Tuning an antibody Fv against a DUF7344 protein

The target is a DUF7344 domain-containing protein from Haloarculaceae: MERDDEGLTEDRIFTLLSMGRRRELLRAVDRLGGEATVGDVTNEIVTGEHGTDAGARARKTVYVSLHQTHLPRLVESGALVHDVHEKTVHLTERGDVLLAYLRFDPTAERAGLLSRVLRPGGRNRAK

The starting Fv, with VH and VL each numbered sequentially, is: VH: EVQLQQSGTVLARPGTSVKMSCKASGYIFRVYSIHWVKQRPGQGLEWIGSIFTYNGNTNYKQKFKGKAKLTAVTSASTAYMEVNSLTNEDSAVYYCTRSPRGSSLAYWGQGTLVTVSA VL: DIQMTQTTSSLSASLGDRVTIGCRASQDVKFLLNWYQQKPDGAVRLLIYYISQLQSGVPSRFSGSGSGTHFSLTISNLEQEDIGTYFCHQVFSGRQTFGSGTKLEIK

Co-folded model of the target and the binder:
């Protein structure tokens, strides 16, 4: 029996980070200070994709994608905590680890091995 | 300001159990895990395990499974560790700790000294 | 579990020296390697996280480096307050481990 508490294995980390929308969700919560409403996160992502001129349809598309798919996956993993009553999300320690993977500089490691591990869909092949 | 206040020194007999506490303040308790670390006199730091206070999920170093039990009461912002079947090898200082960045242990309690004497 | 080895258990140095403390992991821990200082009174503080990132409030004379399985903590211009025991710590696996520690004393 290897896992007690659904801690993040490296395979789970790269699976969670394989989707661009989940990476954007994590980054948006982080930029907003580690705690934000789902609405503010949605607006942050929309602004990054479409600029400040994005319409209601763009916002709705992003909101639905987050709410139905990506937020539940990150909450289930423990990377975010979702307060459904206050409609807020909170970055956790595990979420912070995922963010660290996104900004890790592979030139401090053998770049080829770490780069493949950090690519969407990639697996850790080191060791 | 983040603070982790631990319960006081325990003098215990072999074969008994001890339950110690770690009261947190200055942050949203349920968002962060609490980790526990053991240090025997003159020895290094040894990670015992952690509890994710949002859902109660625990993770233990193999040697502490069944030996230590981690719990939390979110309404009291308090984490607990119980160590059972005490022996002299359990005489140590026990720290609770929390990190704001991944698993880094940036905030430490003052430690709880447990002395087991036959 | 991942073994973290600090082969130097104690080290004596003079004020103003440059001191390097080593740490080896039994397997690749990627960038998930931290350094802590424990003062003689038992207080523990984080110095370096993720190999080389300096924790807020830690003097810049502390630095970290390394990759894969080989890591170092360097203290430049050693000061009296740097007395203590230094631990590396891997957080790559869910079952974290500390190195055995390197005690630093001033001659």
């Amino acid at each position: 029996m290897e896992r007690d508490d659904e801690g993040l294995t490296e395979d789970r980390i790269f699976t969670l980070l394989s989707m661009g929308r989940r990476r954007e969700l994590l980054r948006a919560v982080d930029r907003l200070g580690g705690e934000a409403t789902v609405g503010d996160v949605t607006n942050e992502i929309v602004t990054g994709e479409h600029g400040t001129d994005a319409g209601a349809r763009a916002r709705k598309t992003v909101y639905v994608s987050l709410h139905q798919t990506h937020l539940p996956r990150l909450v289930e993993s423990g990377a975010l905590v979702h307060d459904v009553h206050e409609k807020t999300v909170h970055l956790t320690e595990r979420g912070d680890v995922l963010l660290a993977y996104l900004r890790f500089d592979p030139t401090a490691e053998r770049a080829g091995l770490l780069s493949r591990v950090l690519r969407p869909g990639g697996r850790n092949r080191a060791k | 300001e983040v603070q982790l206040q631990q319960s006081g020194t325990v003098l215990a007999r072999p074969g008994t159990s001890v339950k110690m506490s770690c009261k947190a303040s200055g942050y949203i308790f349920r968002v962060y895990s609490i980790h526990w670390v053991k240090q025997r006199p003159g020895q290094g730091l040894e990670w015992i395990g952690s509890i994710f206070t949002y859902n109660g999920n625990t993770n233990y170093k193999q040697k502490f499974k069944g030996k230590a039990k981690l719990t939390a009461v979110t309404s009291a912002s308090t984490a607990y560790m119980e160590v059972n079947s005490l022996t002299n090898e359990d005489s140590a200082v026990y720290y609770c700790t929390r990190s704001p960045r991944g698993s880094s242990l940036a905030y430490w309690g003052q430690g709880t000294l447990v002395t087991v004497s036959a | 579990d991942i073994q973290m080895t600090q082969t130097t258990s104690s080290l004596s140095a003079s004020l103003g020296d440059r001191v390097t403390i080593g740490c080896r992991a039994s397997q690749d821990v990627k960038f998930l390697l931290n350094w802590y200082q424990q003062k003689p009174d038992g207080a523990v503080r984080l110095l370096i996280y993720y190999i080389s990132q300096l924790q807020s409030g830690v003097p810049s004379r502390f630095s970290g480096s390394g990759s894969g399985t080989h890591f170092s903590l360097t203290i430049s211009n050693l000061e009296q307050e740097d007395i203590g025991t230094y631990f590396c710590h891997q957080v790559f696996s869910g079952r974290q481990t500390f190195g055995s520690g390197t005690k630093l004393e001033i001659k």

Nothing here has been tested at the bench, and every structure and effect on binding is a model's prediction.

The first design pairs VH p.Arg98Lys with VL p.Leu32Ala, and the modelled interface deteriorates. VH Arg98, in CDR-H3, has no steady contact with the target, while VL Leu32, in CDR-L1, only grazes target Tyr101. The variant cannot be placed with confidence, so its contacts offer no explanation. The starting Fv remains the template, the best design so far and the base for each new swap.

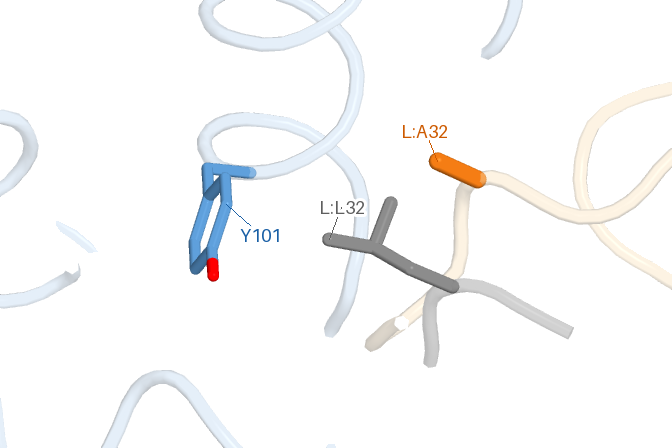
VL p.Leu32Ala beside target Tyr101, with the old side chain in gray, the new one in orange and target residues in blue. These views use one predicted model apiece and draw its polar contacts as dashes; the discussion ignores those that don't recur across predictions.

Combining VH p.His35Arg with VH p.Arg98Ala gives a large predicted loss. His35, in CDR-H1, lightly touches target Glu93, and an arginine there could in principle pair with that acid, but no reliable pose emerges. Both designs that replace VH Arg98 fare poorly, so it may support the loop, though neither tests it alone.

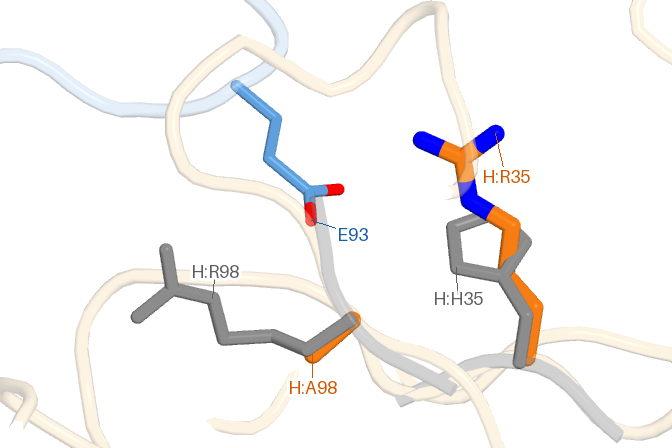
VH p.His35Arg and p.Arg98Ala near target Glu93, with the variant laid onto the earlier pose.

VL p.Phe31Leu is disfavored by the calculation. In the template, this CDR-L1 phenylalanine lies against Ala100, Tyr101 and Phe104 on a target helix. With leucine the pose is uncertain, perhaps because a smaller, branched side chain cannot cover that hydrophobic patch as a flat ring does.

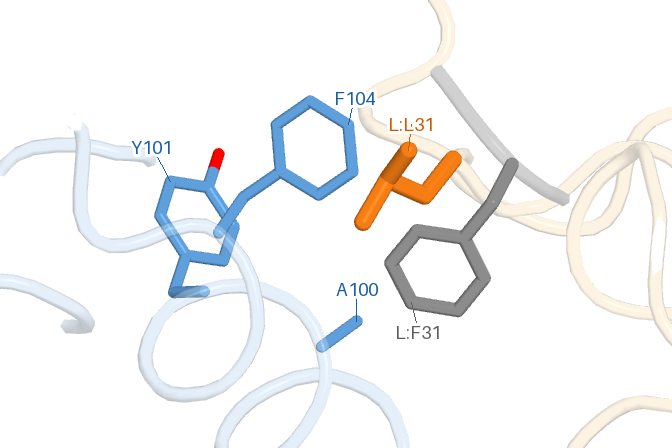
VL p.Phe31Leu with target Ala100, Tyr101 and Phe104.

With VH p.Ser33Tyr and VL p.Gln27Asn together, the prediction is about unchanged. The CDR-H1 serine only brushes target Glu93, whereas tyrosine packs against Glu93 and Arg94 and hydrogen-bonds to the latter in a shifted pose. VL position 27 makes no lasting contact either way. The added contacts bring no net benefit, and the template stays.

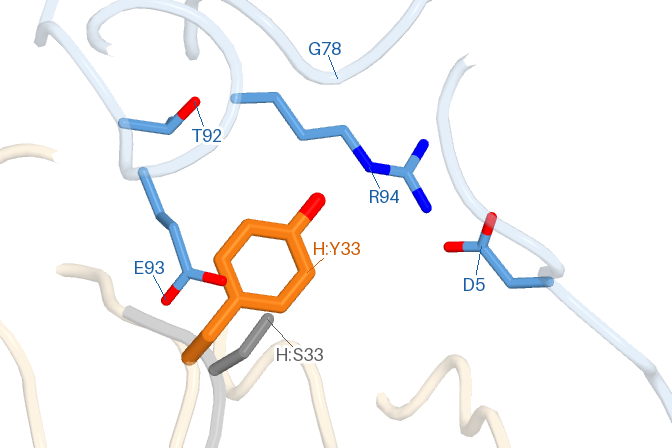
VH p.Ser33Tyr among target Asp5, Gly78, Thr92, Glu93 and Arg94.

VL p.Phe31Tyr is expected to reduce affinity. The pose moves, and the ring loses target Tyr101 and keeps only a glancing touch on Ala100 and Phe104. VL Tyr50 picks up packing against target Arg103, which does not compensate. The added hydroxyl seems a poor fit for this nonpolar patch.

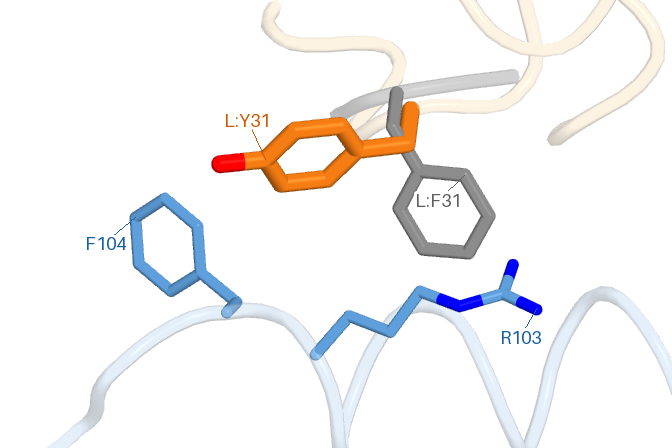
VL p.Phe31Tyr near target Arg103 and Phe104, with the old binder laid onto the new pose.

Next door, VL p.Leu32Trp comes out level with the template. The large indole rests on target Val97, Ala100 and Tyr101, where leucine scarcely reached Tyr101. The pose shifts, adding hydrogen bonds from VH Ser33 and Ser103 to target Glu93 and from VL Gln53 to target Arg103. The contacts do not explain why this brings no advantage, and leucine is kept.

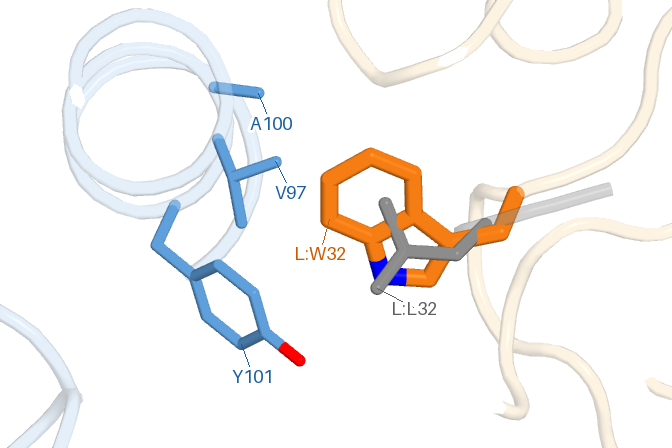
VL p.Leu32Trp with target Val97, Ala100 and Tyr101.

VH p.Pro100Gly, in CDR-H3, produces a large predicted gain. The proline has no steady target contact, and glycine only skims target Glu93, so the effect is probably indirect. Proline restricts the backbone while glycine frees it, which may let the Fv seat differently. In the new pose, VH Ser33 hydrogen-bonds to target Glu93, VH Tyr54 packs against target Val75, and VL Tyr50 bonds to the backbone of target Asp96. This design becomes the template.

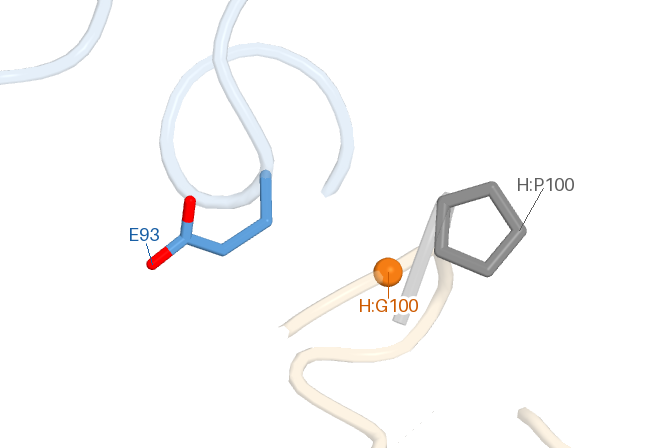
VH p.Pro100Gly beside target Glu93.

On that background, the modelled interface deteriorates with VH p.Ser33Phe. The ring packs against target Glu93 and Arg94 but cannot supply the serine's hydrogen bond to Glu93. The earlier tyrosine may have been tolerated because that bond had not yet formed, and because it made a polar contact of its own.

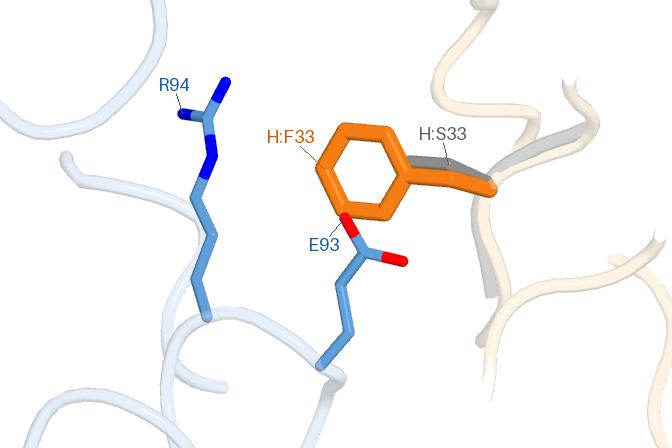
VH p.Ser33Phe with target Glu93 and Arg94.

The CDR-H2 pair VH p.Tyr54Phe and VH p.Thr58Ile is strongly disfavored. Tyr54 packs against target Val75 and Val81 and hydrogen-bonds to the backbone of His82, while phenylalanine keeps only Val81. Thr58 makes backbone-to-backbone bonds with target Arg3 and Asp5, while isoleucine merely grazes Glu2. VL Phe92 also leaves target Glu10. Each swap removes a hydroxyl and disrupts polar contacts, so either could be responsible.

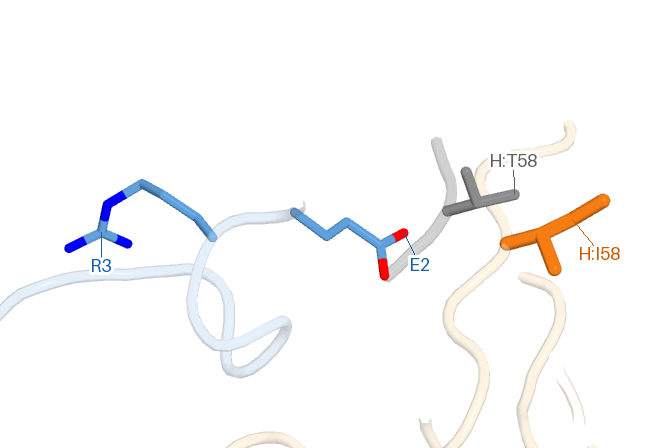
VH p.Thr58Ile beside target Glu2 and Arg3.

VH p.Ile28Lys makes little difference to the prediction. This CDR-H1 isoleucine sits at the edge of contact with target Glu35 and His90. Lysine lies more fully against His90, but its charge finds no salt-bridge partner, and the swap is not adopted.

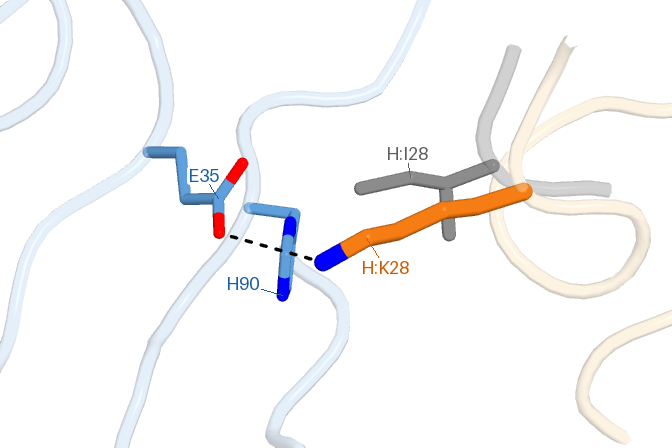
VH p.Ile28Lys with target Glu35 and His90.

Shrinking a CDR-H2 side chain with VH p.Phe52Ser brings a predicted loss. The phenylalanine covers target Gly78, Val81 and Thr92, and serine holds none of them. As the pose shifts, VH Tyr32 and His35 gain hydrogen bonds to target Glu35 and Glu93 respectively, but VH Ser99 loses target Glu93 and VH Arg101 loses target Asp96. The new polar contacts apparently cannot replace the ring.

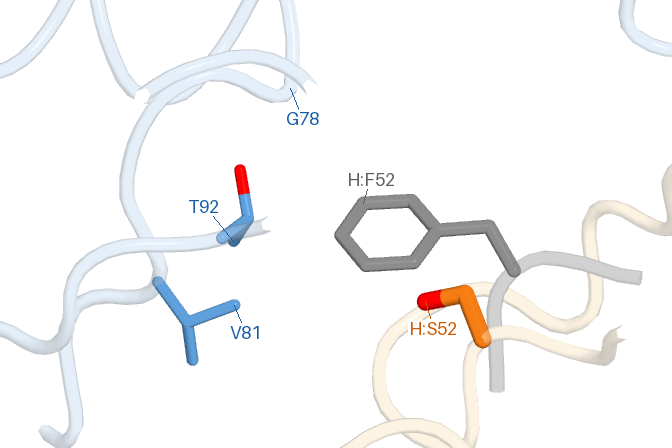
VH p.Phe52Ser with target Gly78, Val81 and Thr92.

VH p.Ser103Gly with VL p.Tyr50Asn is expected to reduce affinity sharply. VH position 103, in CDR-H3, touches the target only lightly before and after. VL Tyr50, in CDR-L2, does much more, hydrogen-bonding to target Asp96 and the backbone of Asp96 and Val97 while packing against Ala100 and Phe104. Asparagine just reaches target Arg103. The pose moves, and contacts with target Val75 and Glu10 disappear too. Losing the tyrosine is the likelier cause, though it is not isolated.

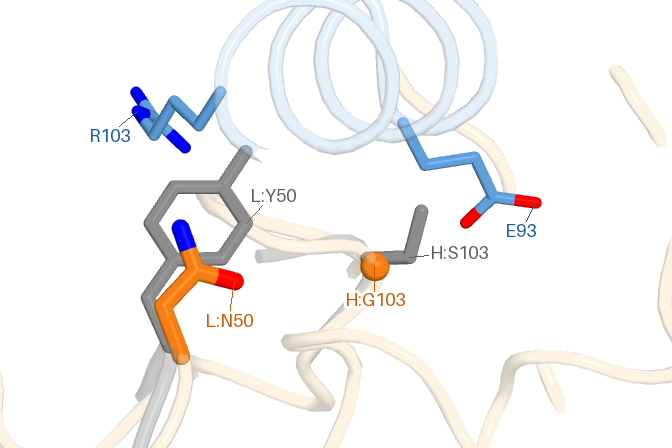
VL p.Tyr50Asn and VH p.Ser103Gly near target Glu93 and Arg103, with the old binder laid onto the new pose.

VH p.Ile28Lys returns alongside VH p.Arg30Met, and the modelled interface improves. In the template, Arg30 forms a salt bridge with Asp83 on a target strand. Methionine instead packs against target Val81 and Asp83, while Lys28 bridges to target Asp83 and Glu86 and lies along His90. Since lysine alone was neutral, removing the nearby arginine plausibly frees the acid for it. Methionine is not tested alone, and both swaps enter the template.

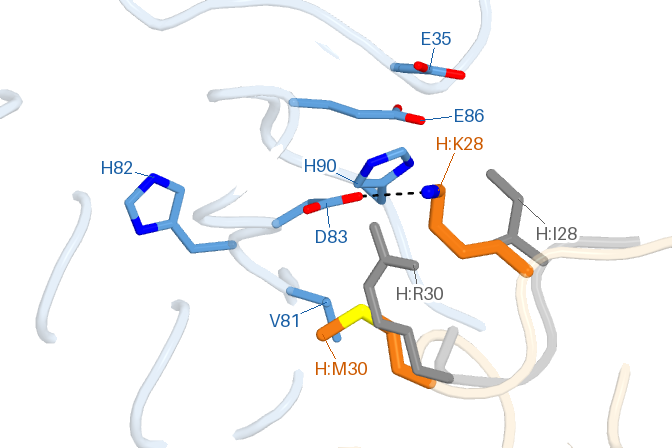
VH p.Arg30Met and p.Ile28Lys with target Glu35, Val81, His82, Asp83, Glu86 and His90.

The calculation favors VH p.Ser99Gly. The CDR-H3 serine presses against target Glu93, and glycine hardly touches it. However, the backbone of VH Ser33 now hydrogen-bonds to Glu93, and VH Thr58 gains a backbone-to-backbone bond with target Arg3. Extra room or flexibility may let the neighboring loops settle. The glycine is carried forward.

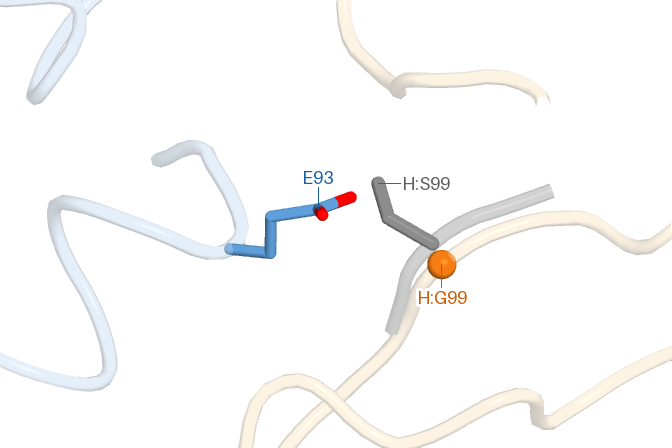
VH p.Ser99Gly beside target Glu93.

In CDR-L3, VL p.Phe92Tyr is neutral in the model. Either ring packs against target Glu10, and the hydroxyl adds no bond. VH Thr58 loses its hydrogen bonds to the backbone of target Arg3 at no evident cost. Phenylalanine stays.

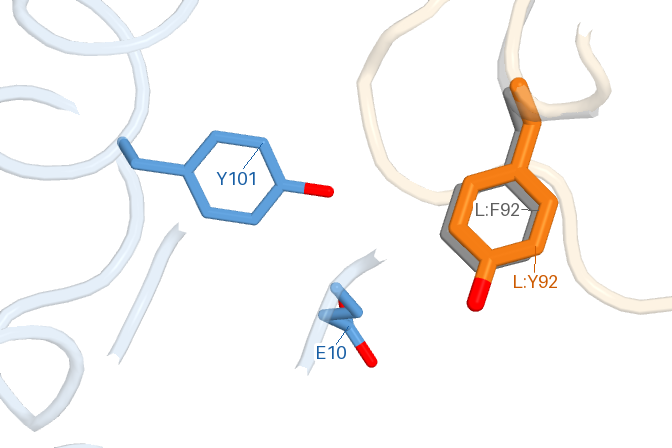
VL p.Phe92Tyr with target Glu10 and Tyr101.

Pairing VH p.Gly99Asn with VL p.Phe31Met makes the modelled interface deteriorate badly. Asparagine restores packing against target Glu93, while methionine keeps target Phe104 but gives up Ala100 and Tyr101. VH Ser103 gains contacts with target Glu93 and Asp96, yet VH Lys28, Met30 and Val31 lose their packing on target His90, Val81 and Thr92 respectively. Crowding at Glu93 and poorer cover of the helix could both contribute.

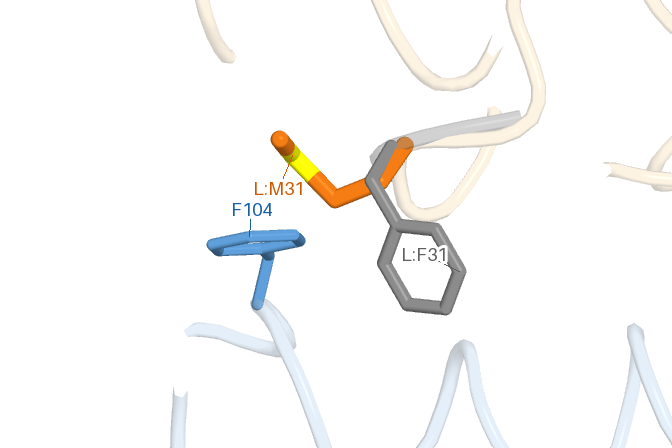
VL p.Phe31Met near target Phe104, with the old binder laid onto the new pose.

VL p.Phe31Leu, tried on the current template, is again a predicted loss. This time contacts can be read: leucine reaches target Ala100 and Phe104 but misses Tyr101. Elsewhere, VL Tyr50 comes off target Phe104, VH Asn57 off target Asp5, and VH Gly102 loses its backbone bond to target Asp96. Like every other replacement tried here, leucine falls short of Tyr101, suggesting that phenylalanine's shape matters.

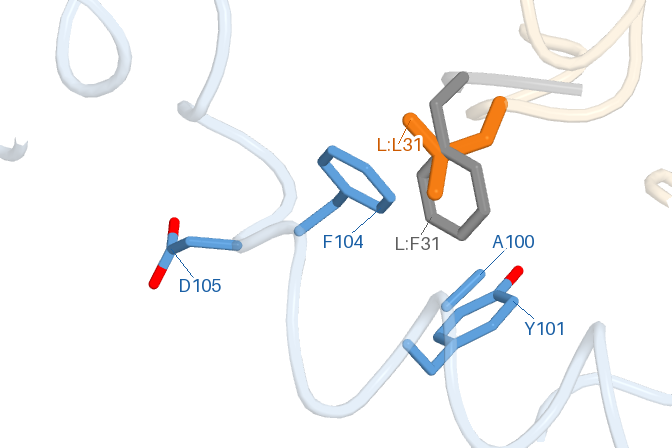
VL p.Phe31Leu with target Ala100, Tyr101, Phe104 and Asp105.

The best design overall carries VH p.Ile28Lys, p.Arg30Met, p.Ser99Gly and p.Pro100Gly, with VL unchanged. It has a confidently modelled interface and a large predicted gain over the start.

Its sequence is: VH: EVQLQQSGTVLARPGTSVKMSCKASGYKFMVYSIHWVKQRPGQGLEWIGSIFTYNGNTNYKQKFKGKAKLTAVTSASTAYMEVNSLTNEDSAVYYCTRGGRGSSLAYWGQGTLVTVSA VL: DIQMTQTTSSLSASLGDRVTIGCRASQDVKFLLNWYQQKPDGAVRLLIYYISQLQSGVPSRFSGSGSGTHFSLTISNLEQEDIGTYFCHQVFSGRQTFGSGTKLEIK

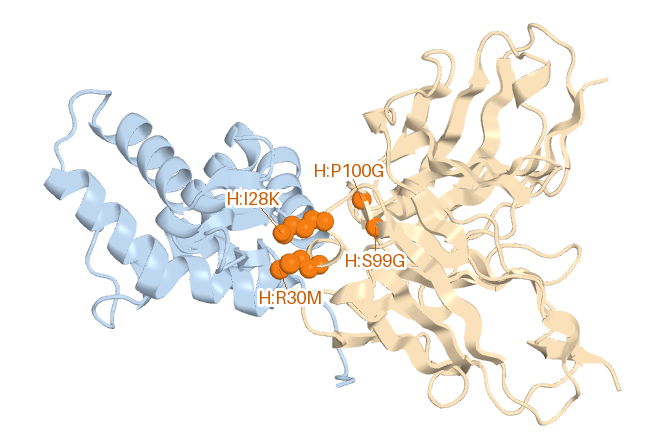
The final complex, with the target in pale blue, the binder in pale orange and side chains that differ from the start as orange spheres.

For this target, the predictions favor aromatic rings on its hydrophobic surfaces. VL Phe31 covers target Ala100, Tyr101 and Phe104, with VL Tyr50 adding packing and hydrogen bonds to target Asp96. VH Phe52 and Tyr54 share target Val81 and extend to Gly78, Thr92 and Val75. Target Asp83 and Glu86 suit a lysine at VH 28 when methionine occupies VH 30. Around target Glu93, the preference is for small residues, with serine at VH 33 and glycines at VH 99 and 100. VH Thr58 holds the target's N-terminal backbone in the favored pose.

The predictions argue against replacing VL Phe31, even with tyrosine, shrinking VH Phe52, or putting phenylalanine at VH 33. Changes to VH Tyr54, Thr58, Arg98 and VL Tyr50 also look risky, though that evidence comes only from paired swaps. Extra bulk at VL 32 or a hydroxyl at VL 92 brings no predicted benefit.